# Replacing side chains in a minibinder against an AsnC-family regulator

An arginine juts from a strand of this target, a bacterial transcriptional regulator of the AsnC family, placing a positive charge among largely hydrophobic neighbours. The starting design, a 90-residue minibinder, paired its first strand with that strand and rested its helices against a nearby target helix.

Target sequence: MEKAYRNLDAFDRAILRIIQRDNKMPQRQIAEAVHLSAAAVQRRIAAMEKSGIIIRNQAVIDARSVQMTITAIVEVHLINERMDTVNNAKRLFHNAPEVQQCYYVTGGISFVLIMLLPDITAYEATTRRLFSDNDDIASFRTLIVLDRIKTGSEIIIP

Starting binder: GNQRVTINAVDKAGEPITIHLENKDGKITVTTTSKKLAALANEAGQKHFAFAASKLSPDASDAERADYERRYREGTGLLQELVDSVEAAR

Modelled complex:
């Protein structure tokens, strides 16, 4: 459904800065930090969730701690850029649990994927399924990531 | 289709480790700045991409299936060893 874009005020922005870093901070503590009542904070958060400004709440998990030791950045080239070819690839990559992030890009590449995998055996199986055995894929290039320096989803809230 | 794998790191002495493995239309190219890892990189690239050029027929014999699985494990094992060796060097 169509999302309503609201004018965020300074209080909304201050709340967003806090909760994107610590979504478990009690609303009373948020209220003290932004100089509102706890009830006002709760209503503002609820409104931002309903409007889609806050999309979802998630834990950030250390991949190494759950034995996902391979991070791969994959540049994918489709055989063509026809709408059905692109939409099929979007659906496939969106539904692949090994694909953490997927971007349809400009500049002579079709997609850039961030994949998390437990080892090279899993990498080979996944790339064979998604790319090598897929007639819509012309080629792909993998960059093996050795350090995950900064991988969060935080944004600057003006 | 065509495939490339790139591994870039910096070793403990601050020197770059760059490894590029490419299969383009069956031609396998291995390029590396690391003299220590050159033999492993070359073998990993050759075994991995030679395997990628093969398919197991639905009509494959038991012997053909066993050989396919052996080459699969060898290729993935060598590539895993290469990645592990780069990680140990940094």
């Amino acid at each position: 459904m169509e999302k309503a874009y609201r004018n965020l005020d300074a209080f909304d922005r201050a709340i967003l800065r806090i909760i994107q870093r610590d979504n478990k901070m009690p609303q009373r503590q948020i209220a003290e930090a932004v100089h509102l009542s706890a009830a006002a904070v709760q209503r503002r958060i609820a409104a931002m969730e309903k409007s889609g400004i806050i999309i979802r709440n998630q834990a950030v998990i250390d991949a190494r701690s759950v034995q996902m030791t391979i991070t791969a950045i994959v540049e994918v080239h489709l055989i063509n850029e026809r709408m059905d070819t692109v939409n099929n690839a979007k659906r496939l990559f969106h539904n692949a649990p090994e694909v953490q992030q997927c971007y349809y890009v400009t500049g002579g590449i079709s997609f850039v994927l961030i994949m998390l995998l437990p080892d090279i055996t899993a990498y080979e199986a996944t790339t064979r399924r998604l790319f090598s055995d897929n007639d819509d894929i012309a080629s792909f290039r993998t960059l093996i990531v050795l350090d995950r320096i900064k991988t969060g989803s935080e944004i600057i809230i003006p | 289709g065509n495939q490339r794998v790139t591994i870039n790191a910096v070793d403990k002495a601050g020197e770059p480790i760059t490894i590029h493995l490419e299969n383009k239309d069956g031609k396998i190219t291995v390029t590396t700045t690391s003299k220590k890892l050159a033999a492993l990189a070359n073998e990993a690239g050759q075994k991995h991409f030679a395997f990628a050029a093969s398919k197991l027929s639905p009509d494959a014999s038991d012997a053909e299936r066993a050989d396919y699985e052996r080459r699969y494990r060898e290729g993935t094992g060598l590539l895993q060893e290469l990645v592990d060796s780069v990680e140990a060097a940094r």

Every structure and binding outcome here was computed by a prediction model rather than measured. Each design was built from the best one so far, called the reference.

## Thr6Asp

The Thr6Asp variant's affinity was estimated to be higher than that of the starting design. In the binder's first strand, threonine had made backbone hydrogen bonds with target Thr142 and Ile144 and touched Leu143. Aspartate kept all of this and added a salt bridge to target Arg141, the likely source of the gain. Elsewhere, the backbones of binder Phe51 and Ser54 picked up hydrogen bonds to target Arg128. This design became the reference.

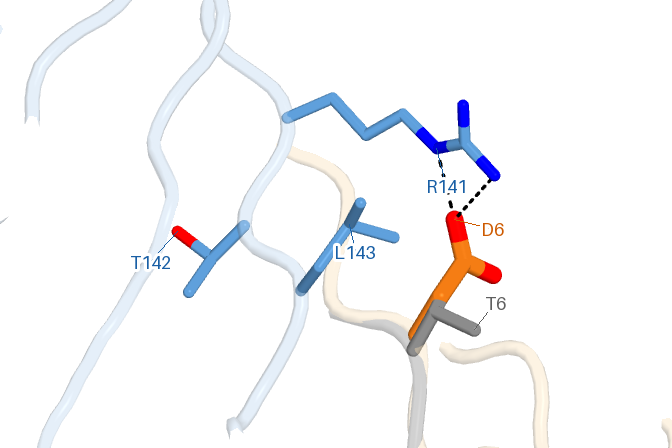
Thr6Asp beside target Arg141, Thr142 and Leu143, with the old side chain in gray, the new one in orange and target residues in blue. In every panel, a dashed line is a polar contact in that particular model; the text goes by what most predictions agree on, which may be fewer bonds.

## Lys55Tyr

Relative to the reference, Lys55Tyr made a poorer predicted binder. This loop lysine had only grazed target Asp133, and tyrosine found no lasting partner. Binder Ser54 also lost its bond to target Arg128, so the bulky ring may have disturbed the loop. Lysine stayed.

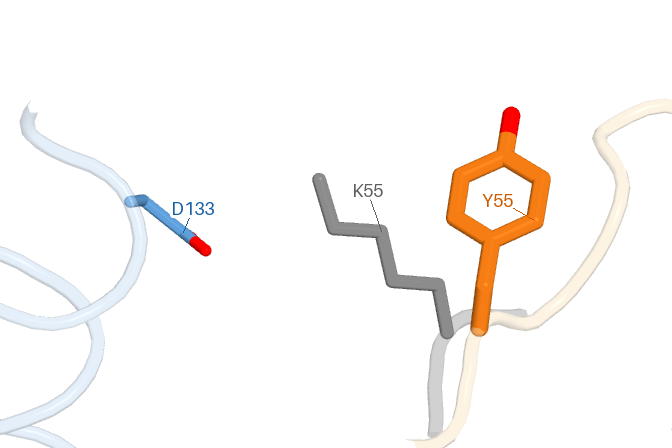
Lys55Tyr with target Asp133.

## His48Arg

With His48Arg, modelled binding dropped sharply. Histidine, in the binder's first helix, had rested against target Glu124, which might seem a natural partner for arginine. But the variant could not be placed reliably on the target, leaving no new contacts to interpret. Perhaps a long, charged side chain fitted badly where a compact ring had sat. The replacement was discarded.

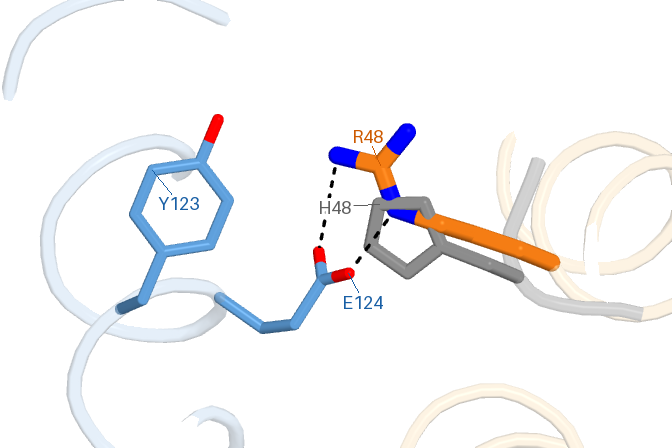
His48Arg with target Tyr123 and Glu124.

## Lys55His

The Lys55His variant was predicted to bind neither more strongly nor more weakly than the reference, and was not kept. Like tyrosine, histidine gave up the faint contact with target Asp133. That suggests the earlier setback came from something other than losing lysine's charge.

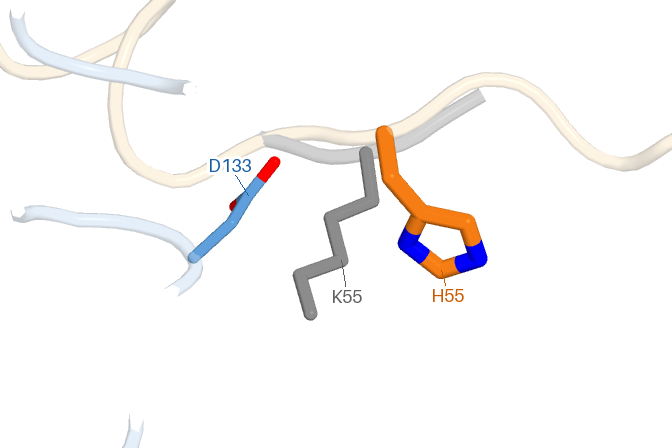
Lys55His with target Asp133.

## Ser54Asp and Val86Ile

With Ser54Asp and Val86Ile together, estimated affinity was lower than the reference's. In the binder's loop, position 54 lost its backbone bond to target Arg128, while in the second helix, position 86 lost touch with target Leu146. Binder Phe51 also let go of target Glu124 and Arg128. Either replacement could have been responsible, and neither was kept.

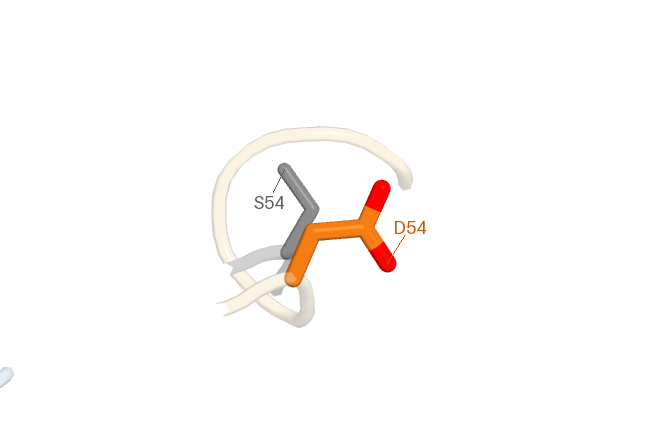
Ser54Asp, with no target residue near enough to draw.

## Asn2Asp and Ala52Gln

Asn2Asp and Ala52Gln made a roughly equivalent binder in the prediction. Aspartate preserved the strand's backbone pairing with target Ala138 and Phe140. In the first helix, glutamine lost alanine's backbone bond to target Arg128 and only brushed Glu124 and Thr127. Binder Phe51 and Ser54 lost their bonds to that arginine too, so these bonds alone seem a poor guide to the outcome. The reference stood.

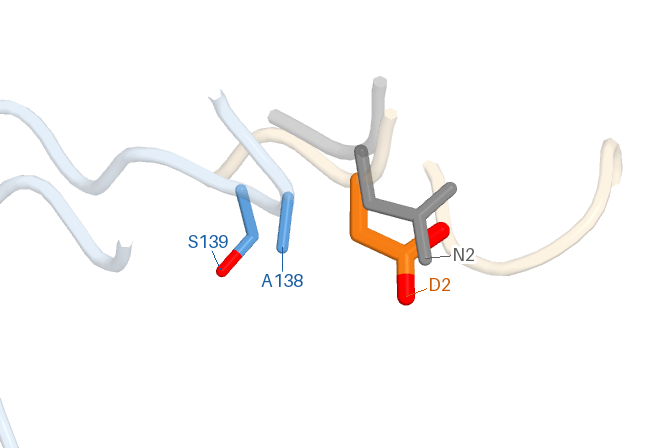
Asn2Asp with target Ala138 and Ser139.

## Arg4Ser

Arg4Ser was tried next, and computed binding rose. The binder's arginine had lain against target Arg141, putting like charges side by side. Serine, small and neutral, kept the strand's backbone bonds to target Phe140 and Thr142. Relief of repulsion probably explains the gain, which came even though binder Asn2 lost its pairing with target Ala138. This design became the reference, carrying Ser4 alongside Asp6.

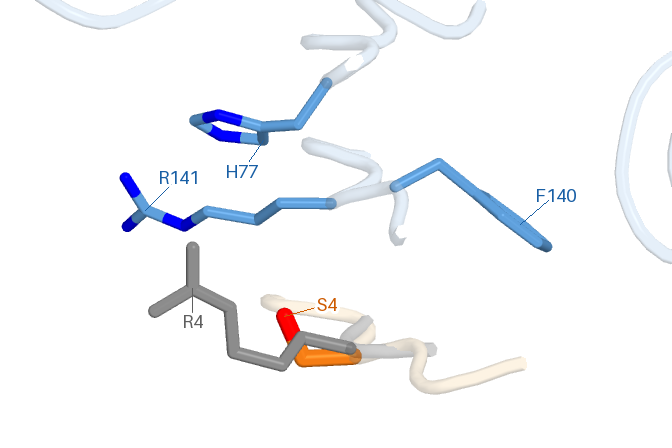
Arg4Ser with target His77, Phe140 and Arg141.

## Val5Ile and His48Phe

A variant with Val5Ile and His48Phe was built from the reference and was the stronger predicted binder. On the strand, valine had scarcely reached target Tyr123, Thr142 and Ile144, whereas the larger isoleucine settled against Tyr123 and Ile144. On the first helix, phenylalanine kept histidine's contact with target Glu124 and extended to Ile120 and Tyr123. The backbone of binder Ala52 also gained a bond to target Arg128.

Both side chains plausibly filled out the same hydrophobic patch, though their contributions cannot be separated. The pair was carried into the new reference.

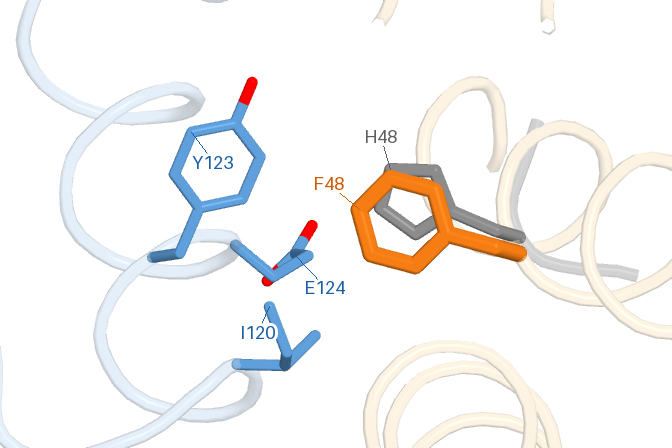
His48Phe with target Ile120, Tyr123 and Glu124.

## Thr76Met

The Thr76Met variant's affinity was estimated to be lower than the reference's. From the second helix, both side chains lay against target Ile120, Thr121 and Glu124, but only threonine hydrogen-bonded to Thr121. Losing its hydroxyl is a likely cause. Binder Phe51 also slipped off target Glu124, while binder Asn2 regained its pairing with target Ala138. Threonine stayed.

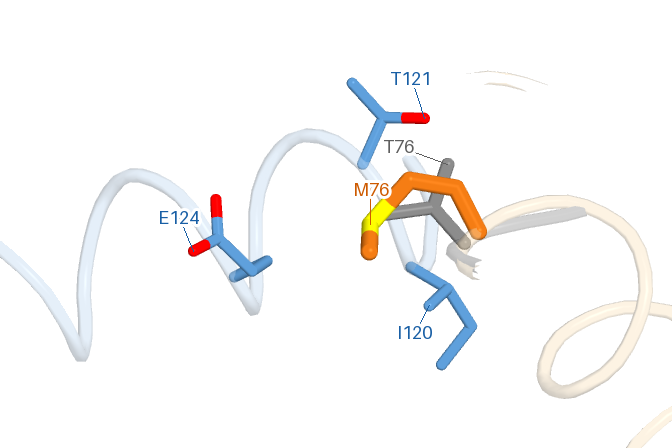
Thr76Met with target Ile120, Thr121 and Glu124.

## Asp6Glu and Val83Leu

Relative to the reference, Asp6Glu with Val83Leu made an equivalent modelled binder. Glutamate retained the backbone bonds and the salt bridge, and also leaned on target Arg141, suggesting that either acid can serve here. In the second helix, leucine nestled against target Ile120 and Ile144, which valine had only skimmed. The added packing brought no clear net benefit, and the pair was set aside.

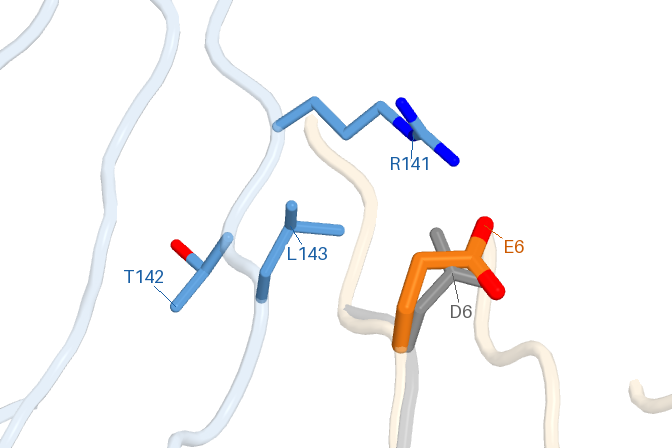
Asp6Glu with target Arg141, Thr142 and Leu143.

## Gly1Thr

With Gly1Thr, predicted binding held steady. Glycine had made glancing contact with target Ser132 and Ala138, while threonine rested on Phe140. Chain ends are often mobile, which may limit the worth of a contact there. Glycine stayed.

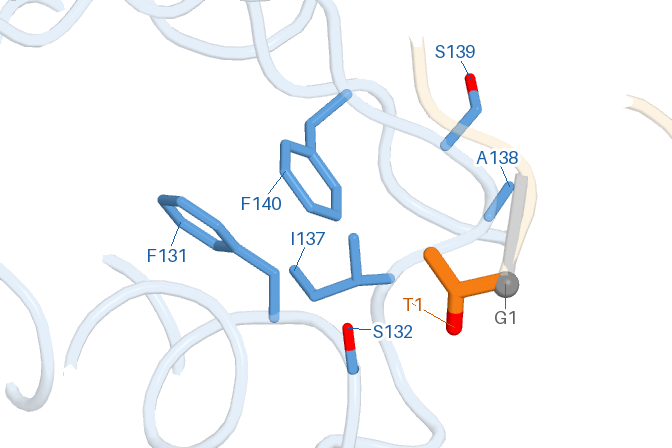
Gly1Thr with target Phe131, Ser132, Ile137, Ala138, Ser139 and Phe140.

## Arg90Lys

The Arg90Lys variant was computed to be neither the stronger nor the weaker binder. At the binder's far end, arginine had touched target Leu146, bonded to its backbone and formed a salt bridge with Asp147. Lysine kept only the packing, so those polar contacts apparently added little. The reference was unchanged.

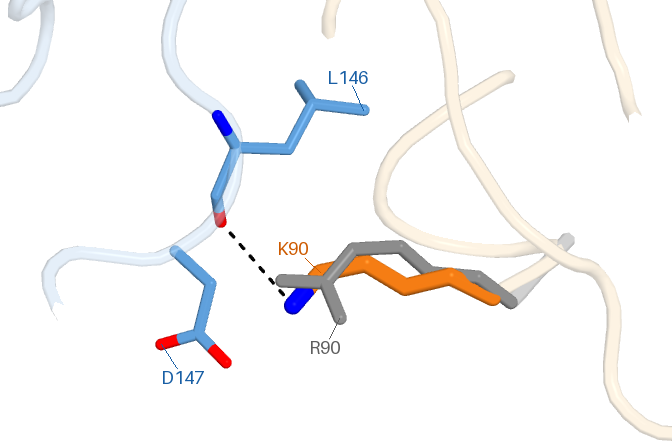
Arg90Lys with target Leu146 and Asp147.

## Ile5Met

Estimated affinity for Ile5Met was close to that of the reference. Methionine covered target Tyr123 and Ile144, as isoleucine had, and also reached Thr142. This strand position seemed to accept either a branched or a flexible hydrophobic side chain. Isoleucine was retained.

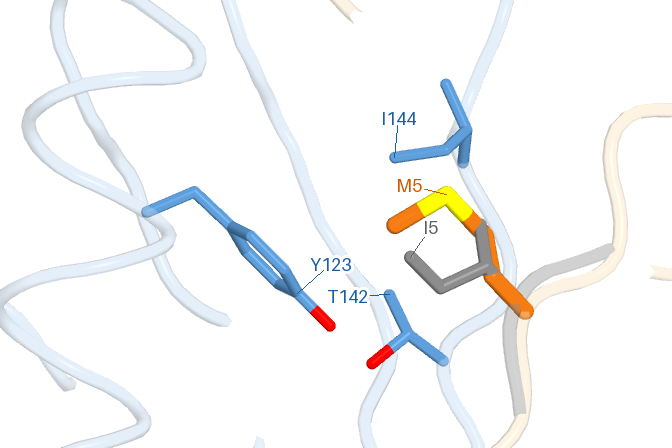
Ile5Met with target Tyr123, Thr142 and Ile144.

## Ile7Leu

Ile7Leu made an equivalent binder, according to the model. Both isomers reached from the strand to target Ile144, so the position of the branch appeared unimportant. Binder Val83 gained contact with target Ile120, without evident benefit. The replacement was not adopted.

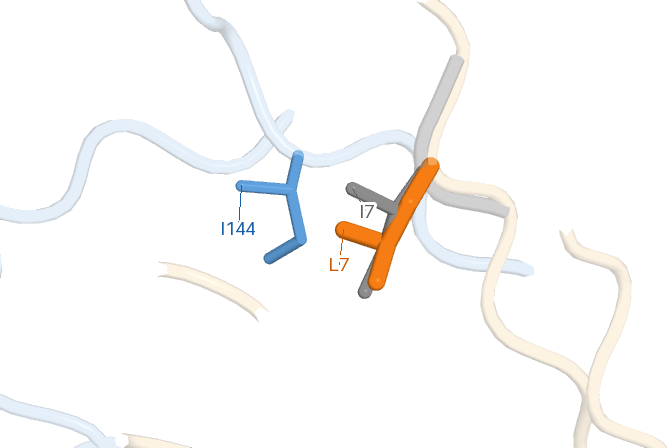
Ile7Leu with target Ile144.

## Ala52Thr

When Ala52Thr was tried, modelled binding stayed level. This first-helix position traded its backbone bond to target Arg128 for packing against Glu124. Binder Val83 and Val86 also came to rest on target Ile144 and Leu146, respectively. These shifts may have been minor or may have cancelled out. Alanine stayed.

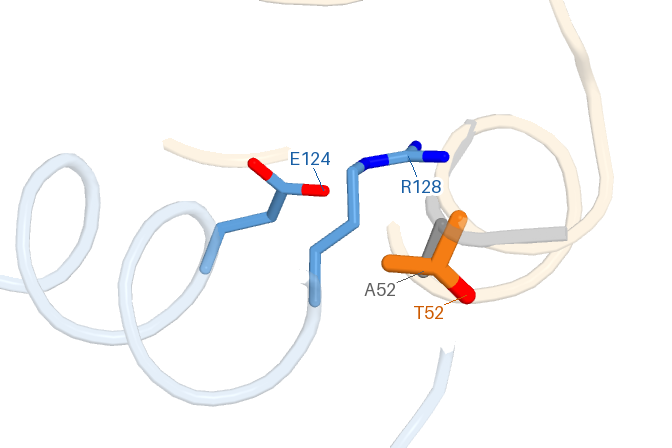
Ala52Thr with target Glu124 and Arg128.

## Asn2Asp

Built on its own from the reference, Asn2Asp was predicted to be neither stronger nor weaker. Aspartate kept the backbone pairing with target Phe140 and restored that with Ala138, while binder Glu87 gained a salt bridge to target Arg64. The contacts do not explain why these additions made no difference. Asparagine was kept.

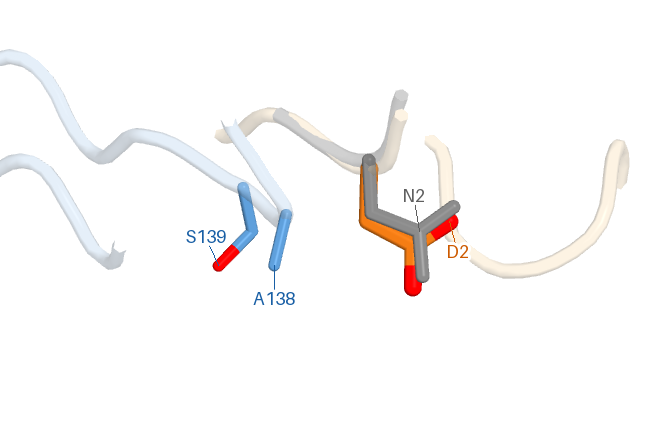
Asn2Asp with target Ala138 and Ser139.

## The best design

The best design overall combined Arg4Ser, Val5Ile, Thr6Asp and His48Phe. Its predicted binding was far better than the starting design's, and its interface was modelled with confidence.

Final binder: GNQSIDINAVDKAGEPITIHLENKDGKITVTTTSKKLAALANEAGQKFFAFAASKLSPDASDAERADYERRYREGTGLLQELVDSVEAAR

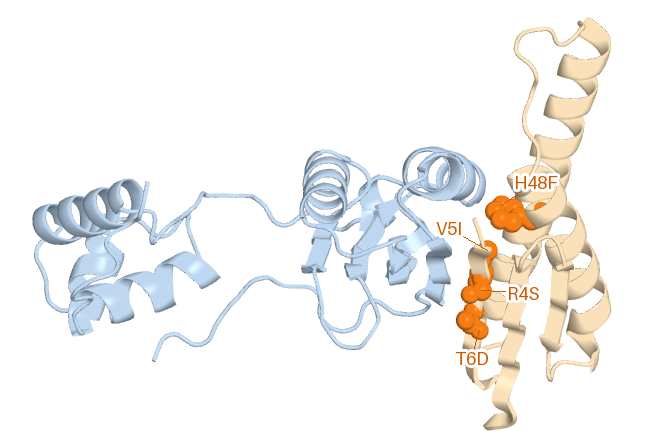
The whole final complex, with the target in pale blue, the binder in pale orange and the side chains that differ from the start as orange spheres.

## What this target wants

The predictions favored a binder strand whose positions 2, 4 and 6 pair with the backbone of target Phe140, Thr142 and Ile144. Beside target Arg141, they preferred an acid at binder position 6 and a small, neutral residue over arginine at position 4.

They also favored hydrophobic cover for target Ile120, Tyr123 and Ile144. On the binder, that meant isoleucine or methionine at position 5 together with phenylalanine at 48, and isoleucine or leucine at 7. Binder Leu79 and Gln80 flanked target Ile120 but were never varied. At binder position 76, threonine offered both packing and a hydrogen bond to target Thr121.

The binder choices to avoid, by these predictions, were arginine at 48 above all, along with arginine at 4, methionine at 76, tyrosine at 55, and aspartate at 54 combined with isoleucine at 86. Contacts gained or lost at the chain ends mattered little. The predicted gains came with complementary charge along the paired strand and fuller packing on the hydrophobic patch beside it.